Mutating a nanobody against a MarR family regulator

The starting design was a 118-residue nanobody, modelled with its CDR3 lying across helices and loops of a MarR family transcriptional regulator from the TACK group. Nothing here was measured: all structures and effects are computed predictions.

Target: MNTLPPRHPLEQALKTYQHIRVVKTLAEHGKPATKYALAKFTGLSLQRLDKILRELITQRWVNRHSTTPPKYSLNKDNQMLGKFLTFLSEANYLTMGEWVEDRGVG

Starting nanobody: QVQLQESGGGLVQAGGSLRLSCAASGTTFEFISMGWYRQAPGKERELVAGITNRGNTDYADSVKSRFTISRDNAKNTVYLQMNSLKPEDTAVYYCAARSVFDLGKPYWGQGTQVTVSS

The predicted pose of the binder on its target:
């Protein structure tokens, strides 16, 4: 009888490059996003994306919001995720939006 | 959620110095990158200096060697030391913050006026 060793929560959240891509997309988008928007930004099928989101929700990296349609965002209370995003930022993997709000002359 | 409190602006003669402060609250400072932007009347807002949550810095060419950005994680505060000030540095200076969780839109302070007289 042979069983695979249990996966660490980090291995579950980072299971494939597509998991990393979904996390990156959510960070760069910066607000809750529908599954359709995420599929458009990542190039993933809705079926594949649904599986990845369920896995990320199970690991408490992603929150699902009960809107219609549902929206997804990163769990800002997850310390491991915050440290991972910091690493991604230092690796120049994340793109910051260049958005300048007009605050008037002051 | 994120609240930014700026201080340290004012009137100063050309060649003088000022230190701006920006205290952040309402989120985990460890995951916040911060920066200073400025906007003069009739001009677009521009990045002056930025510091990542790990302390890596970046500066606009126009302020290199004269301005220094730093952070004090114990006080949840970022500083902009401005030396050798010129009249063209006159602007409203805005503190901005970005969380690694939310890179799409920065959080902004209300701004502080810096006026450099000739």
């Amino acid at each position: 009888m042979n069983t695979l060793p249990p996966r660490h929560p980090l291995e579950q959240a980072l299971k494939t490059y597509q998991h990393i891509r979904v996390v990156k997309t959510l960070a760069e988008h910066g607000k809750p996003a529908t599954k359709y928007a995420l599929a458009k930004f990542t190039g993933l099928s809705l079926q594949r994306l649904d599986k990845i989101l369920r896995e990320l929700i199970t690991q408490r990296w992603v929150n699902r919001h009960s809107t219609t349609p549902p929206k997804y965002s990163l769990n800002k209370d997850n310390q491991m995720l915050g440290k991972f995003l910091t690493f991604l930022s230092e690796a120049n993997y994340l793109t910051m939006g260049e958005w300048v709000e007009d605050r008037g002359v002051g | 959620q994120v609240q930014l409190q700026e201080s340290g602006g004012g009137l100063v003669q050309a060649g003088g110095s000022l230190r701006l402060s920006c205290a952040a609250s309402g989120t985990t400072f460890e995951f916040i990158s911060m920066g200073w932007y400025r906007q003069a009347p009739g001009k677009e807002r521009e990045l002056v200096a930025g510091i990542t949550n790990r302390g890596n810095t970046d500066y606009a060419d126009s302020v290199k060697s004269r301005f220094t950005i730093s952070r004090d994680n114990a006080k949840n505060t970022v500083y902009l030391q401005m030396n050798s000030l010129k009249p063209e540095d006159t602007a409203v200076y805005y503190c901005a913050a970005r969380s690694v969780f939310d890179l799409g839109k920065p959080y902004w302070g209300q701004g502080t006026q810096v006026t450099v007289s000739s």

Numbering runs sequentially along each chain, without an antibody scheme. In CDR3, F101 lay among target L74, N75, K76, L81, G82 and L85, with D102 paired to target K76 and L103 against target L94 and M96. From CDR1 and CDR2, E30, F31, N53 and R54 met the target's helical stretch from Q79 to E90. Each mutant was compared with the parent, the best design up to that point.

The CDR3 mutations R98M and D102L were predicted to be harmful. R98 had touched target M96 and hydrogen-bonded to the G97 backbone, whereas methionine only rested on target W99. Leucine stayed against target G30 but could not form the salt bridge to K76. Losing these polar links probably outweighed any hydrophobic gain.

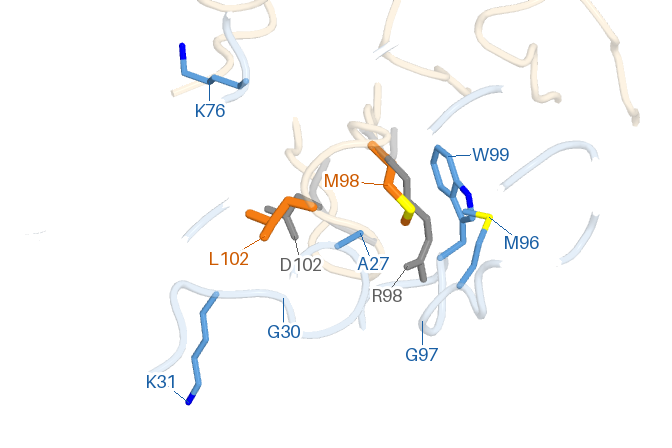
R98M and D102L near target G30, K76, M96, G97 and W99, with old side chains gray, new ones orange and target residues blue. Throughout, dashed lines are the polar contacts of just the one model drawn; a bond that most other predictions lack is treated as absent in the text.

With F31P, R54K, F101L and G104R, predicted affinity fell sharply. The mutant had no reliable placement, leaving only the old contacts as clues. It lacked both the F31 ring, which had covered target Q79, G82 and K83, and the extensively packed F101 ring, though no one mutation could be blamed.

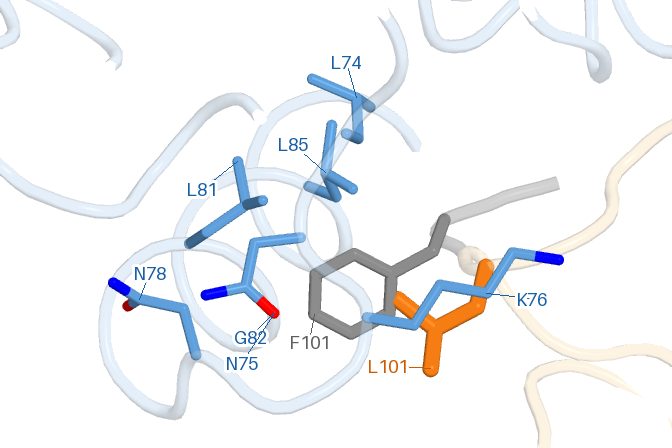
F101L beside target L74, K76, L81 and L85.

R98F with D102Y was predicted to be deleterious. Phenylalanine met target W99, tyrosine met target G30 and K31, and the nanobody shifted. The links to target G97 and K76 were again gone, suggesting that rings were no substitute for them.

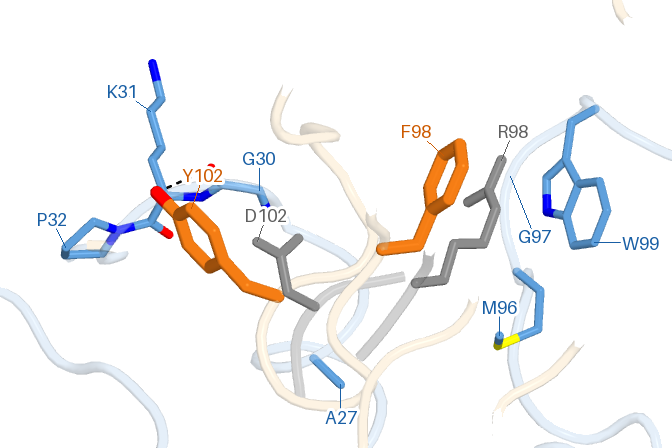
D102Y and R98F near target G30, K31, M96 and W99.

F31L and G104K were predicted to be very harmful, and no dependable complex emerged. Leucine may have covered the helix at target G82 less well than a flat ring. Alternatively, a long, charged lysine may not have fitted where CDR3's glycine had skimmed target A27 to G30.

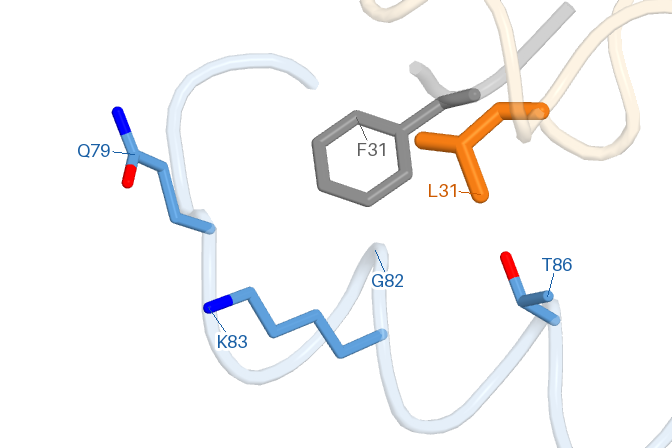
F31L beside target Q79, G82, K83 and T86.

Predicted affinity fell with R98F and L103F. The ring at 103 added a contact with target T95 and kept the backbone hydrogen bond to A27, but lost the one to G97. With the R98 bond to that residue also gone, extra packing apparently did not compensate.

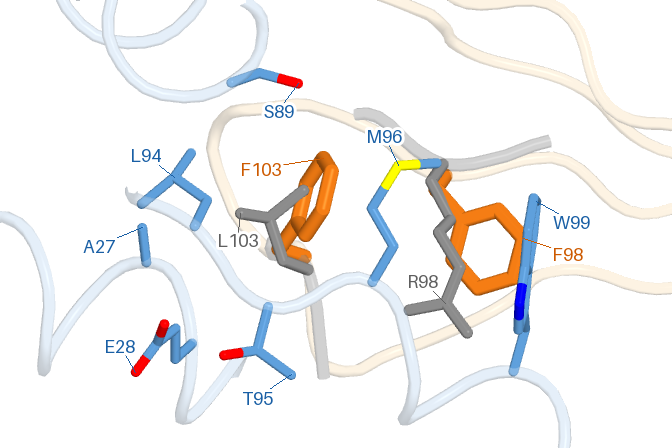
L103F and R98F near target A27, L94, T95, M96 and W99.

R98N and L103Q were predicted to be deleterious. The short asparagine only grazed target G97 to W99. Glutamine bonded to the target's G97 backbone but gave up leucine's hydrophobic contact with L94. As with the other models lacking R98 so far, framework R45 and Y94 lost contacts with target E101 and R103.

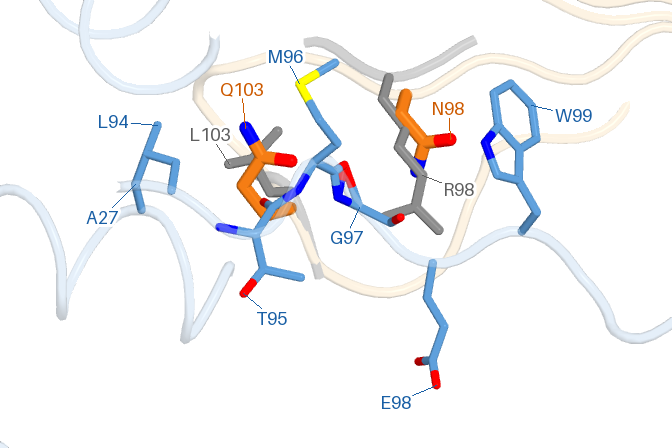
L103Q and R98N near target A27, L94, M96 and G97.

T28D and F101Y were predicted to be beneficial. In CDR1, aspartate hydrogen-bonded to target Q79, which threonine had hardly reached. Tyrosine kept most of the phenylalanine's packing and added hydrogen bonds to the backbone of target N78 and G82, so its hydroxyl plausibly suited a site with both greasy and polar parts. Framework L47 also gained contact with target W99, although D102 no longer paired with target K76. This mutant became the parent.

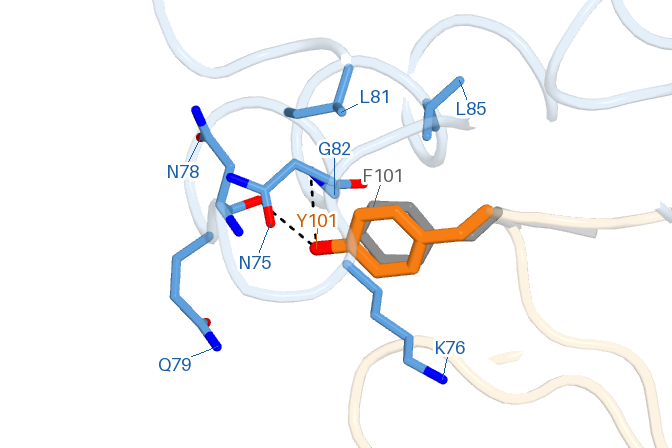
F101Y among target K76, N78, L81, G82 and L85.

Predicted affinity fell steeply with D102R and G104R, and the complex could not be modelled with confidence. The old residues had sat by target G30. Arginines there would bring bulk and positive charge near target K76, a likely source of crowding and repulsion.

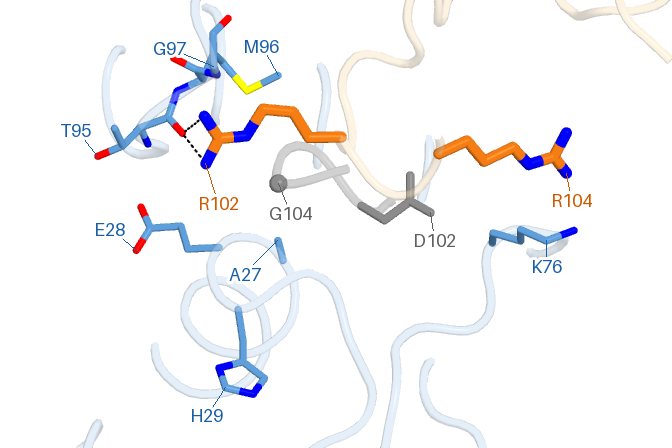
D102R and G104R near target E28, H29 and K76.

R98E with Y101R was predicted to be strongly deleterious. No convincing placement was found. The charge was reversed at a residue that had lain on target M96 and W99, and a flexible cation replaced the ring against target L81 and L85. Either change could have been costly.

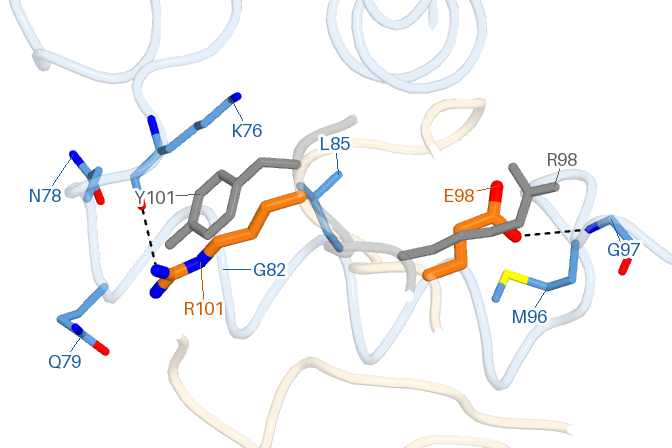
Y101R and R98E near target K76, G82, L85 and M96.

N56R and D102E were predicted to be helpful. Glutamate, one carbon longer than aspartate, kept the contact with target G30, lay against K76 and restored the salt bridge to it. Position 56 in CDR2 had no consistent target contact before or after, so added reach at 102 was the likelier explanation, though it was not tested alone. Both mutations passed into the new parent.

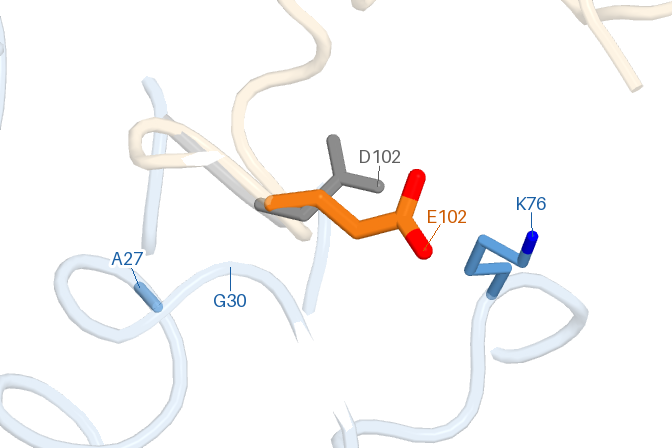
D102E beside target A27, G30 and K76.

The combination of E30S, R56D, Y101S and E102S was predicted to be very harmful. Its position on the target was uncertain. Small, neutral serines could replace neither the tyrosine ring nor the salt bridges from E30 and E102 to target K83 and K76.

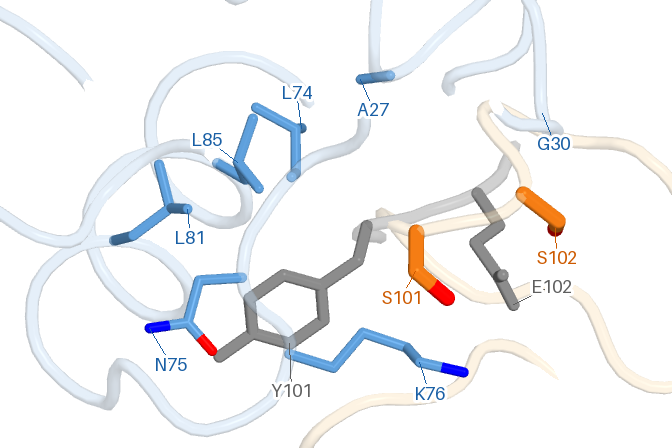
Y101S and E102S near target K76, L81 and L85, with the mutant laid onto the parent's pose.

T57N and Y101D made predicted affinity fall sharply, with no trustworthy model of the complex. T57 in CDR2 had made no lasting contact, so suspicion fell on Y101D, which put a small, charged group where a ring had met the target's leucines.

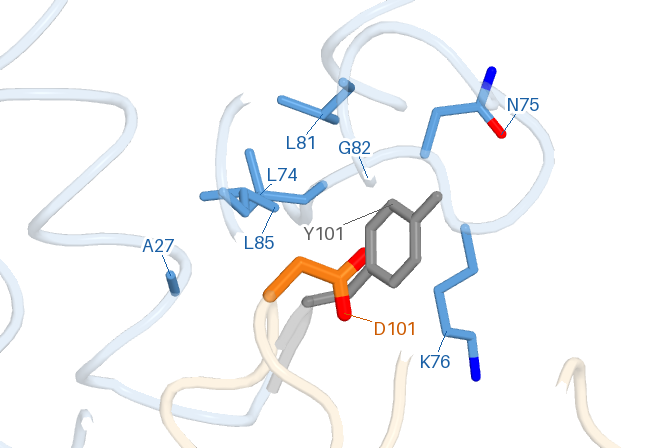
Y101D near target L74, L81 and L85, with the mutant laid onto the parent's pose.

With S33N, R54V, G104N and K105N, predicted affinity rose. N33 in CDR1 reached target M96 and W99, where serine had made no regular contact. N104 hydrogen-bonded to the backbone of target E28 and G97, where glycine had bonded only to E28, and N105 added a bond to the target's G30 backbone. Compact amides thus seemed to suit this exposed backbone. V54 still touched target E90, but arginine's salt bridge and T86 contact were lost. All four mutations were carried forward, their separate effects unknown.

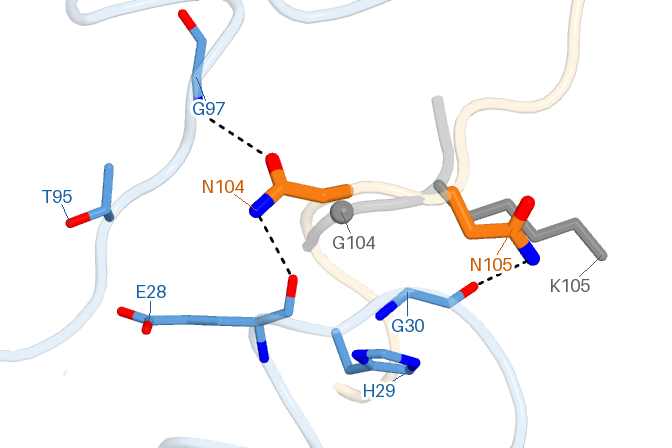
G104N and K105N beside target E28, G30 and G97.

N33S, V54L, Y101F and N104G were together predicted to be harmful. Leucine regained contact with target T86, but the three reversions removed contacts with target M96 and L74 and hydrogen bonds to target N78, G82 and G97. N105 also lost its bond to target G30. This supported the value of the reverted residues as a group.

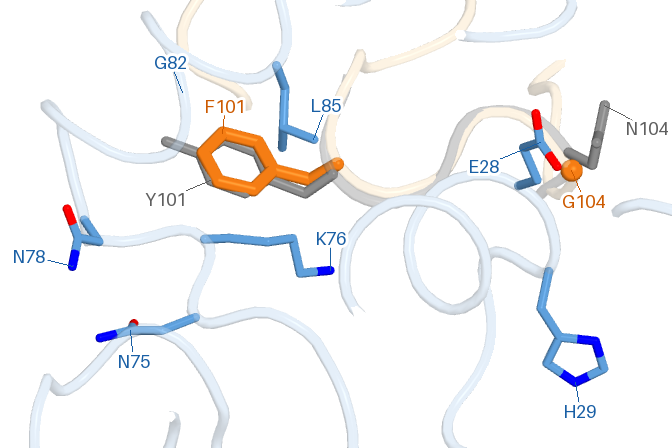
Y101F and N104G near target E28, N78, G82 and L85.

For E30I and Y101P, predicted affinity fell a long way, and no credible binding mode remained. Isoleucine could not pair with target K83, while proline removed the aromatic ring and may have distorted CDR3.

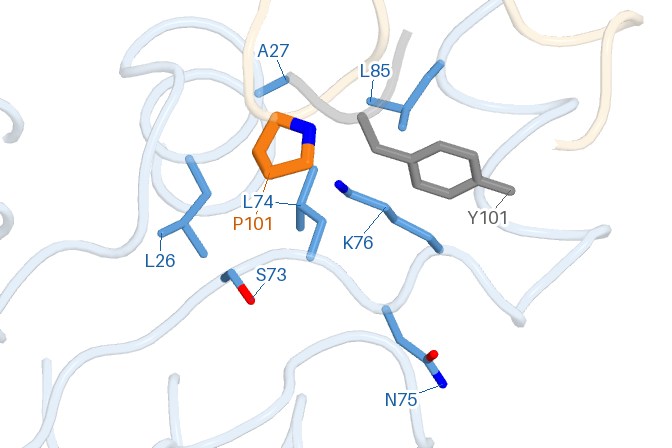
Y101P near target L74, K76 and L85, with the mutant laid onto the parent's pose.

N33D, R98Y, Y101K and CDR3's Y107D were predicted to be highly deleterious. The nanobody took up a different position, with D33 and Y98 leaving target M96 for Y36, and D33 pairing with target K40. Neither K101 nor D107 held a contact. The new interactions apparently could not replace the original site.

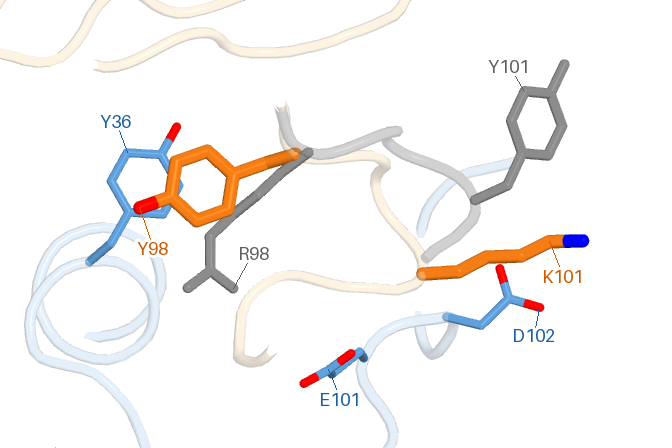
Y101K and R98Y with target Y36, E101 and D102, with the parent laid onto the new pose.

The best design carried T28D, S33N, R54V, N56R, F101Y, D102E, G104N and K105N. Its predicted affinity was far above that of the start, and its interface was modelled confidently. In this model, R56 formed the salt bridge to target E90 once supplied by R54.

Final nanobody: QVQLQESGGGLVQAGGSLRLSCAASGTDFEFINMGWYRQAPGKERELVAGITNVGRTDYADSVKSRFTISRDNAKNTVYLQMNSLKPEDTAVYYCAARSVYELNNPYWGQGTQVTVSS

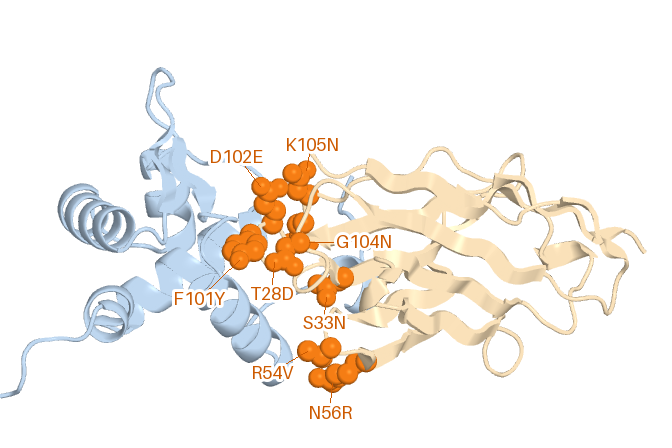
The final complex, with the target pale blue, the nanobody pale orange and side chains that differ from the start as orange spheres.

For this target, the predictions favor an aromatic residue at nanobody position 101, preferably a tyrosine that packs on target L81 and L85 while bonding to nearby backbone. They favor acids at 30 and 102 facing target K83 and K76, with glutamate's reach at 102, and aspartate at 28 beside target Q79. Asparagine suited 104 and 105, against target backbone, and 33, against target M96 and W99. F31, R98 and L103 appear worth keeping, since every mutant that replaced one fared worse. The predictions discourage non-aromatic residues at 101, long basic side chains at 104, and trading polar links for hydrophobic bulk at 98 and 102. Because mutations always came in groups, each preference remains an inference.